Mutating a nanobody against a response regulator

A methionine stands out on a helix of the target, a response regulator from Alphaproteobacteria, offering a flexible, greasy side chain for a binder to close around. The binder here is a nanobody of 115 residues.

Target sequence: MTDKPSLEGMRVLVVEDEMMVSMLIEDMLADLGCTVVGPASRLDEAIALAKEADLDCAVLDVNLGGQPIFPLADLLRERGAPFAFATGYGDAGLREVDRGSPVLQKPFREGDLARVLGELRAAAA

Starting nanobody: QVQLQESGGGLVQAGGSLRLSCAASGSISGVIYTTWYRQAPGKQREWVATMFSSGNTYYASSVEGRFTLSRDNAKNTVYLQMNSLKPEDTAVYYCNLHDLDGDYWGQGTQVTVSS

Structure prediction before any mutation:
């Protein structure tokens, strides 16, 4: 039996505009026992979910269809909801204020996602 | 390097079945997912179905209930069983494999469904 903390029941907002990446994250979250909030593919949709839904944390694509993710990051930070960034090739650098959030380099494995989610849960405590 | 070979396409009557194969060879670095896309003439390529390394499968609404993914890990092959085929399923079907090192595409296999 593994001693790794269970992620079961974590409600994770997924913000990603690429269908395959979104589906991959959903598949990994399902395997980890997490609940997907969203997913959202547009910034306005994601902001609405972040305001309305119960969530424990979020995974945010840095480049959401050419829109900067930072308004959502600011909202989540203001509300005390921890989050991680998912980054790919050519993504812009993160702001200084965002240095405390974990980063997932795409492509990533389920183990990478589990580690980051564990960090986010600990940060919420 | 990964090479993908699709096979199993052809001409079939509406209501018929075909099984497509996507065989991977070469230096495979831990498959993350295998996906089928299709492209009809004059149309954009559309997603059909994906199998993740977990074994979970996902389907476009237009094919759900009719198409089924399966795999044979010993042969590094993913299959797309296509049942109850319709003329609108006519397209070139492409296999895409994403592993730790890269994103690979096959050359495509033609599926033609006649009325």
């Amino acid at each position: 039996m593994t001693d790794k903390p269970s992620l079961e029941g974590m409600r994770v907002l997924v913000v990603e505009d690429e269908m395959m990446v979104s589906m991959l994250i959903e598949d990994m979250l399902a395997d980890l026992g997490c609940t997907v909030v969203g997913p959202a593919s547009r910034l306005d949709e994601a902001i609405a979910l972040a305001k309305e839904a119960d969530l424990d944390c979020a995974v945010l694509d840095v480049n959401l269809g050419g829109q900067p993710i930072f308004p959502l990051a600011d909202l989540l930070r203001e509300r005390g909801a921890p989050f991680a960034f998912a980054t790919g090739y050519g993504d812009a650098g993160l702001r200084e204020v965002d240095r405390g959030s974990p980063v997932l380099q795409k492509p990533f494995r389920e183990g990478d996602l589990a580690r980051v989610l564990g960090e986010l849960r600990a940060a919420a405590a | 390097q990964v090479q993908l070979q699709e096979s199993g396409g052809g001409l079939v009557q509406a209501g018929g079945s075909l099984r497509l194969s996507c065989a991977a060879s070469g230096s495979i670095s831990g498959v993350i997912y295998t996906t089928w896309y299709r492209q009809a003439p004059g149309k954009q390529r559309e997603w059909v179905a994906t199998m993740f390394s977990s074994g979970n499968t996902y389907y476009a609404s237009s094919v759900e209930g009719r198409f089924t993914l399966s795999r044979d890990n010993a042969k590094n092959t993913v299959y797309l069983q296509m049942n109850s085929l319709k003329p609108e399923d006519t397209a070139v079907y492409y296999c895409n494999l994403h592993d730790l090192d890269g994103d690979y595409w096959g050359q495509g296999t033609q599926v033609t469904v006649s009325s």

That methionine is target M20, and binder Y33 and T50 rest against it (numbering is sequential along each chain, not by an antibody scheme). Nearby, binder I32 meets target L24, framework W47 covers target M19 and M23, and binder F52 lies across target M23, L24 and D27. From CDR2, S54, N56 and Y58 hydrogen bond to target D27.

All structures and binding effects are computed, not measured, and may be mistaken. Each variant is compared with the template, the best design so far, and mutations are always in the binder.

1. For binding to the target, Y33->I with Y58->F is predicted to be very harmful. The first removes the CDR1 ring that lies on target M20, and the second deletes the CDR2 hydroxyl that bonds to target D27. The variant has no reliable placement on the target, and either loss could be responsible.

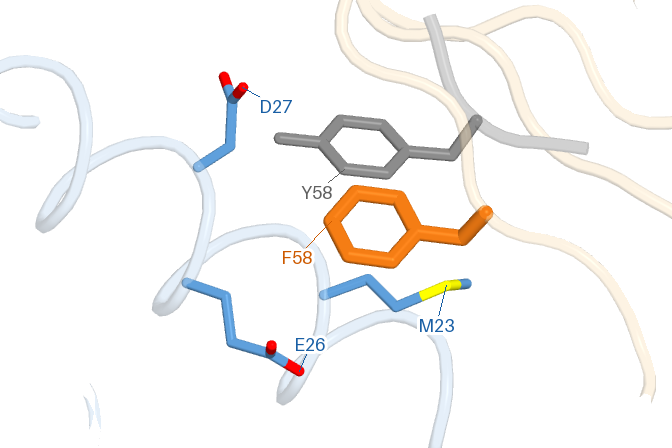
Y58->F with target M23, E26 and D27, showing the old side chain in gray, the new one in orange and target residues in blue. Only one of the repeated predictions is pictured each time, with dashes for its possible hydrogen bonds; some don't hold up in repeat predictions, and the text doesn't count them.

2. When you put D103->Y into the binder, predicted affinity falls. This CDR3 aspartate makes no lasting contact with the target, yet with tyrosine there the binding mode becomes uncertain. The contacts do not explain why.

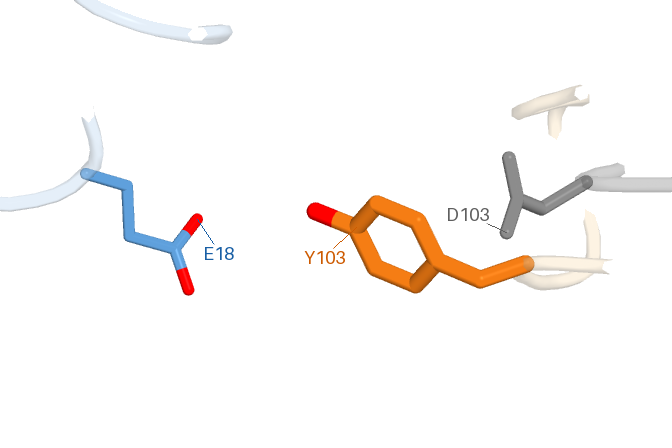
D103->Y, shown with target E18.

3. The S29->Y form of the binder is expected to grip the target more tightly, and it becomes the template. Neither side chain at this CDR1 position touches the target consistently, so any benefit is presumably indirect, perhaps through the shape of the loop.

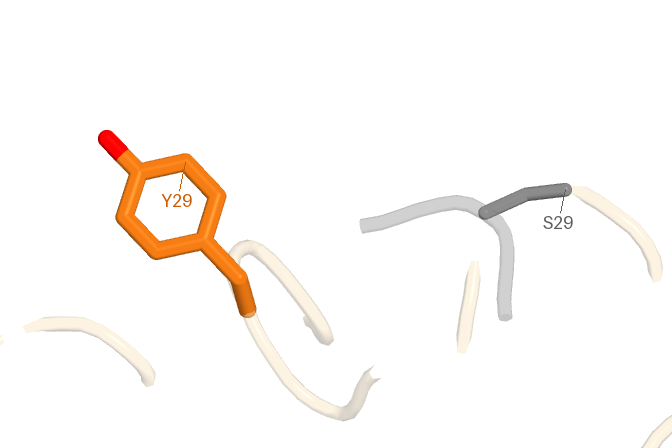
S29->Y, with no target residue close enough to draw.

4. The T50->L substitution greatly reduces computed affinity. The small CDR2 threonine sits directly against target M20, and with leucine no convincing complex forms. Leucine usually suits a methionine neighbour, so the likely trouble is lack of room for a longer side chain.

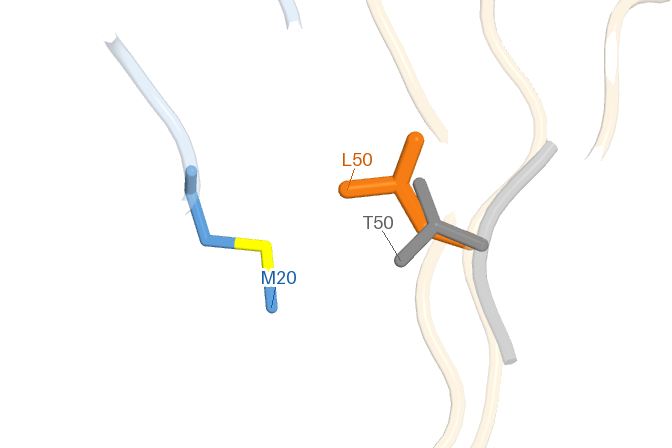
T50->L beside target M20.

5. Introduced into this binder, F52->G is a major setback for predicted binding. In the template this CDR2 ring spans target M20, M23, L24 and D27. Glycine removes that whole packing surface and may loosen the backbone too, which would explain why the variant finds no settled position.

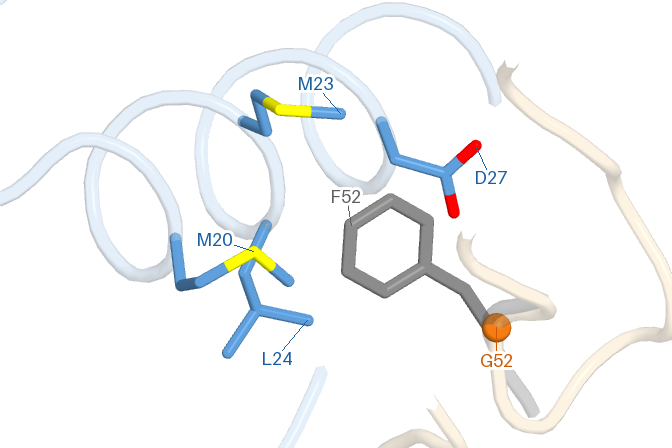
F52->G with target M20, M23, L24 and D27.

6. For modelled binding, S54->Y with L100->I is very harmful. Binder S54 hydrogen bonds to target D27, while L100 in CDR3 leans on target P107 and R109. The variant cannot be placed with confidence. A bulky tyrosine probably cannot reproduce serine's close hydrogen bond, but the two mutations are not separated here.

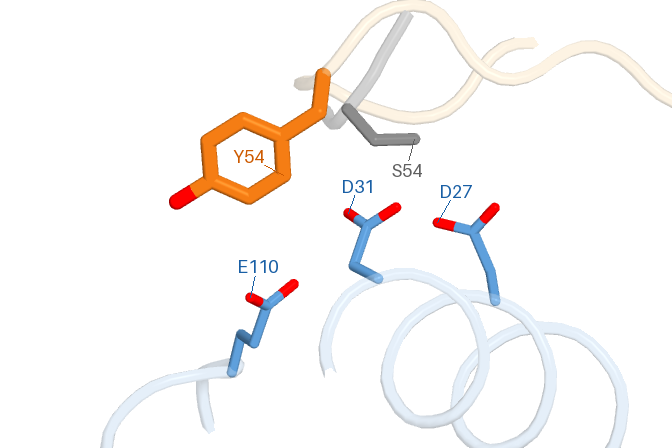
S54->Y with target D27, D31 and E110.

7. When you put Y33->A into the binder, expected affinity falls steeply. A methyl group replaces the ring that rests on target M20, and no clear binding mode remains. Alanine is probably too short to cover the methionine.

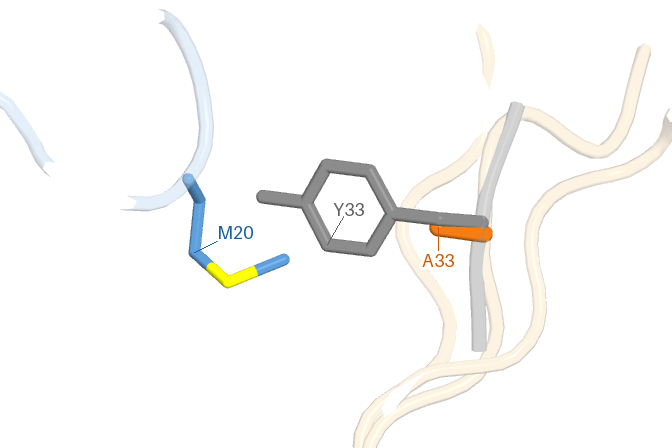
Y33->A, shown with target M20.

8. The form carrying Y58->F and L100->I is predicted to grip less tightly. Binder F58 keeps target M23 and picks up E26, but gives up both packing and hydrogen bonding with D27. Binder I100 lets go of target P107 and R109. Elsewhere, binder I32 loses target L24 and binder T50 loses target M20, suggesting a shifted interface that cannot be pinned on either mutation alone.

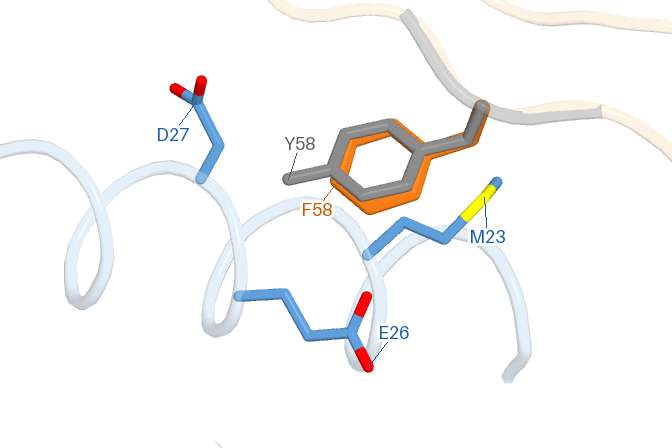
Y58->F beside target M23, E26 and D27.

9. The Y58->T substitution sharply reduces modelled affinity. Tyrosine lies on target M23 and D27 while hydrogen bonding to the aspartate, whereas the threonine variant does not dock convincingly. Threonine has a hydroxyl too, but presumably lacks the reach to deliver it and the surface to cover the methionine.

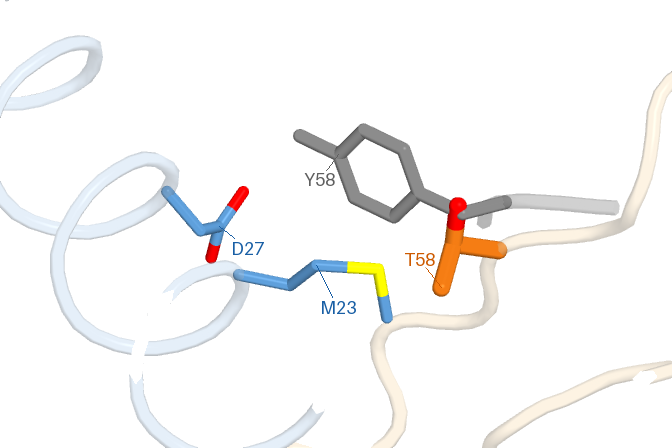
Y58->T with target M23 and D27.

10. Introduced into this binder, Y33->W is a predicted improvement, and it joins S29->Y in the template. Tyrosine touches only target M20, while tryptophan extends to L24 as well. Binder N56 also gains packing against target D27. The larger indole seems to bridge hydrophobic side chains on successive turns of the helix.

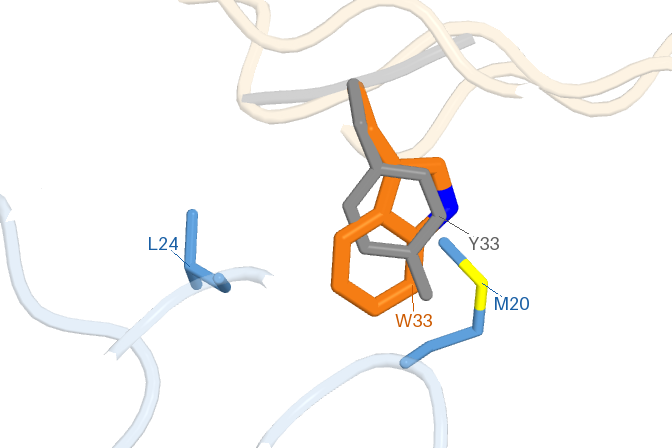
Y33->W with target M20 and L24.

11. For binding to the target, T35->D is computed to be very harmful. This CDR1 threonine only grazes target M20, yet aspartate leaves the complex ill defined. A likely reason is the cost of stripping water from a charge beside a nonpolar side chain.

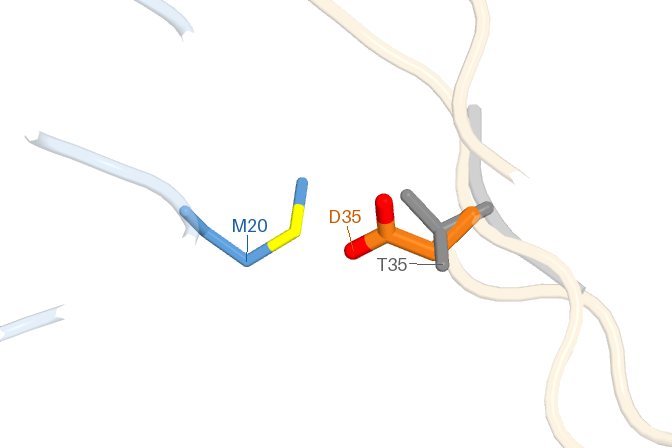
T35->D, shown with target M20.

12. When you put D103->Y into the present template, predicted affinity holds. Neither side chain engages the target steadily, although binder H98 gains contact with target P107. The mutation is not kept. It was unfavorable in variant 2, so its effect appears to depend on the surrounding sequence.

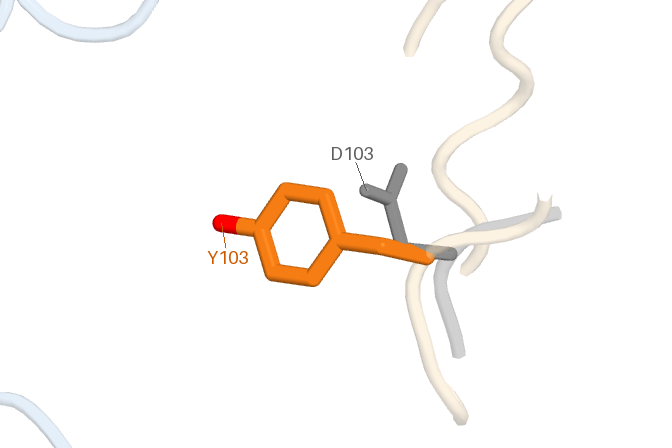
D103->Y, with no target residue near enough to show.

13. The F52->Y form is expected to grip the target far less tightly. Only a hydroxyl is added to the ring lying over target M20, M23, L24 and D27, but the binder no longer has a dependable position. That ring is probably too closely enclosed to accept an extra polar group.

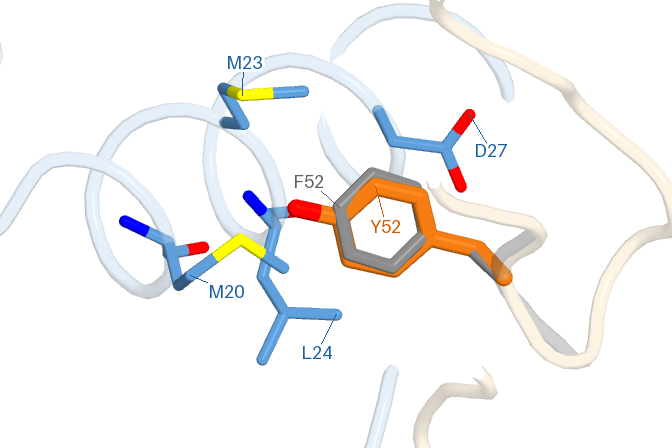
F52->Y with target M20, M23, L24 and D27.

14. The T35->Y substitution strongly reduces predicted affinity. Threonine's glancing contact with target M20 gives way to an uncertain complex. Light contact need not mean spare room, and a large ring here may crowd the methionine or the binder residues around it.

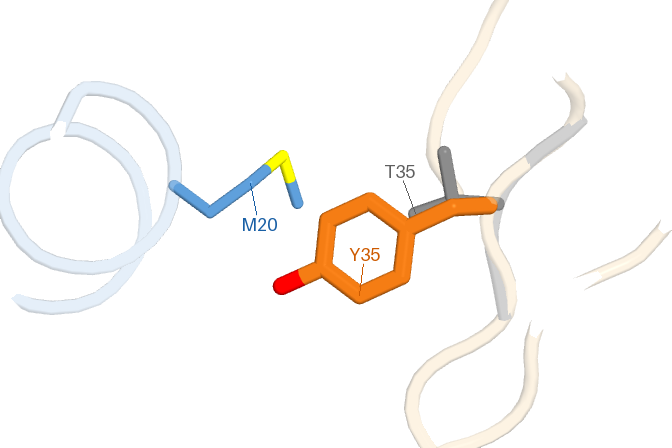
T35->Y, shown with target M20.

15. Introduced alone, L100->I is neutral for modelled binding, and the template keeps leucine. Leucine rests against target R109 and isoleucine does not, so that packing seems to be worth little. This casts suspicion on S54->Y and Y58->F in variants 6 and 8, though those used an earlier template.

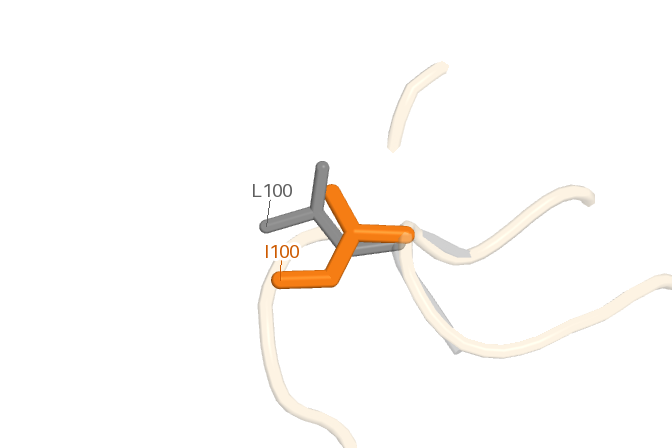
L100->I, with no target residue close enough to draw.

16. For binding to the target, T35->G with L100->D is predicted to be beneficial, and both are carried forward. Binder D100 replaces simple packing on target R109 with a salt bridge, and the backbone of binder G30 gains a hydrogen bond to the same arginine. Binder G35 gives up the faint contact with target M20. Charge pairing is an attractive explanation, but glycine may also help by making room.

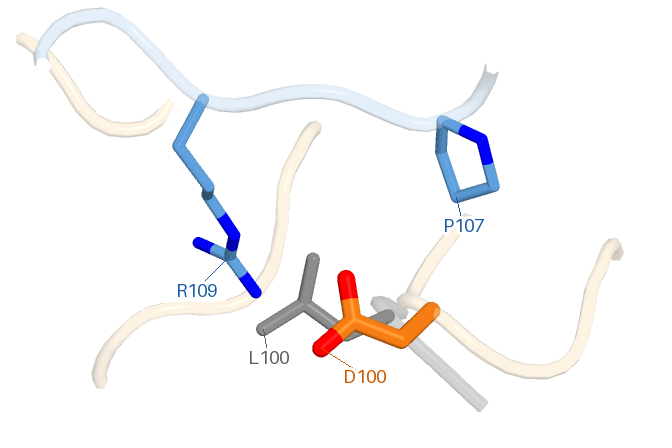
L100->D with target P107 and R109.

17. When you put W33->E into the binder, computed affinity falls a long way. The indole covering target M20 and L24 becomes a carboxylate, and no trustworthy arrangement emerges. As with alanine, lost hydrophobic cover is the probable cause, now compounded by a charge facing nonpolar residues.

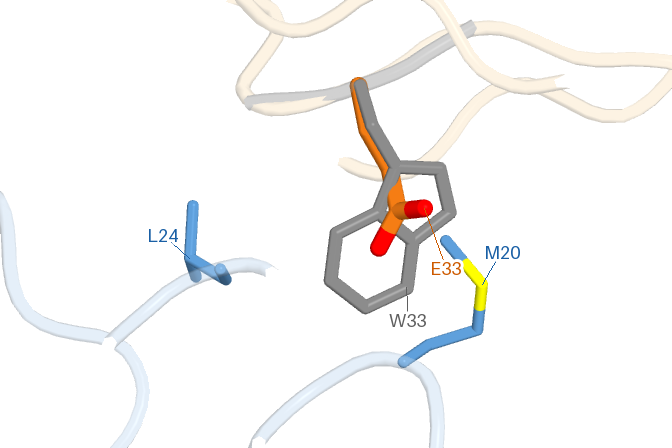
W33->E with target M20 and L24.

18. The form carrying the reversions W33->Y and G35->T is predicted to grip much less tightly. Binder Y33 retains target M20 but loses L24, and T35 again brushes target M20. Binder I32 also comes off target P107, and binder F52 off target M20. Keeping binder D100 is evidently not enough, though the loss cannot be divided between the reversions.

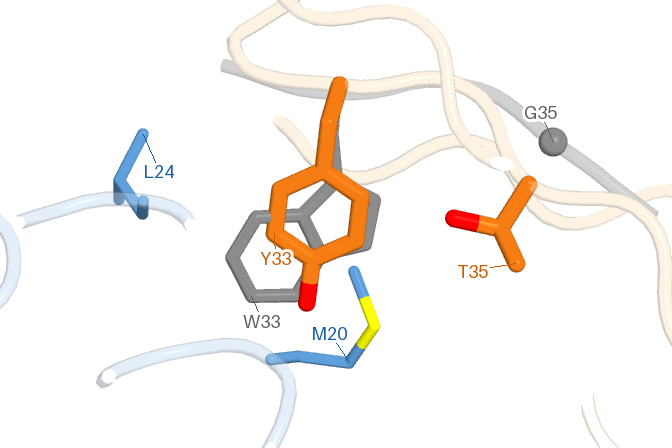
W33->Y and G35->T with target M20 and L24.

19. The paired substitutions I32->F and H98->L enhance predicted affinity, and both are kept. In CDR1, F32 retains isoleucine's contacts with target L24, P107 and R109 and adds F108. In CDR3, L98 settles against target P107, where histidine had no steady contact. Binder W33 also reaches target V21. Together the mutations appear to extend the hydrophobic interface over the target loop, although neither is tested alone.

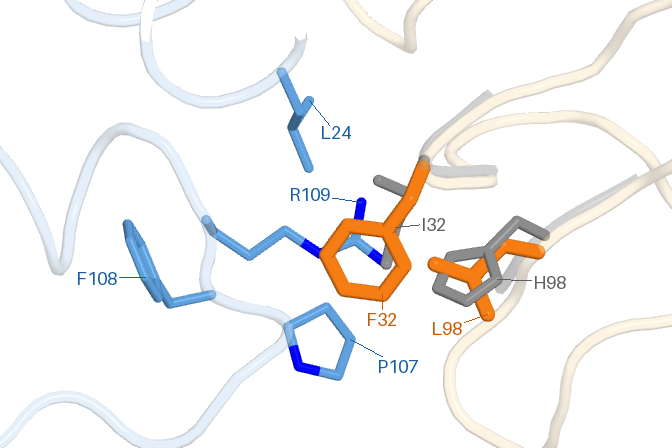
I32->F and H98->L with target L24, P107, F108 and R109.

Variant 19 is the best design overall, carrying S29->Y, I32->F, Y33->W, T35->G, H98->L and L100->D. It is predicted to bind far better than the starting nanobody, with a confidently modelled interface.

Final nanobody: QVQLQESGGGLVQAGGSLRLSCAASGSIYGVFWTGWYRQAPGKQREWVATMFSSGNTYYASSVEGRFTLSRDNAKNTVYLQMNSLKPEDTAVYYCNLLDDDGDYWGQGTQVTVSS

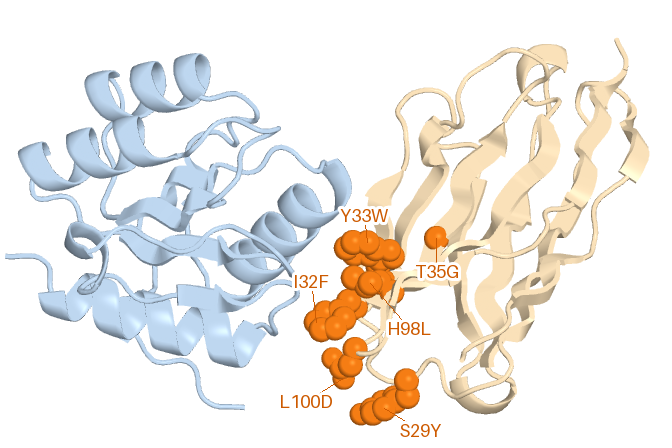
The whole final complex, with the target in pale blue, the binder in pale orange and side chains that differ from the start as orange spheres.

What the predictions favor against this target is fitted aromatic cover for the helical patch of M20, M23 and L24. On the binder, that means tryptophan at 33 and phenylalanine at 52, supported by W47. Target D27 is best served by the hydrogen bonds of binder S54, N56 and Y58, with the tyrosine supplying both a ring and a far-reaching hydroxyl.

At the target loop of P107, F108 and R109, the favored binder has phenylalanine at 32, leucine at 98 and aspartate at 100 to pair with the arginine, although each arrived alongside another mutation. Binder Y29 is also favored, for reasons the contacts do not reveal.

Near target M20, the predictions favor keeping binder positions 35 and 50 small, as glycine and threonine. They argue against bulk at either position, an acid at 33 or 35, shortening the aromatic side chains at 33, 52 or 58, and adding even a hydroxyl to F52.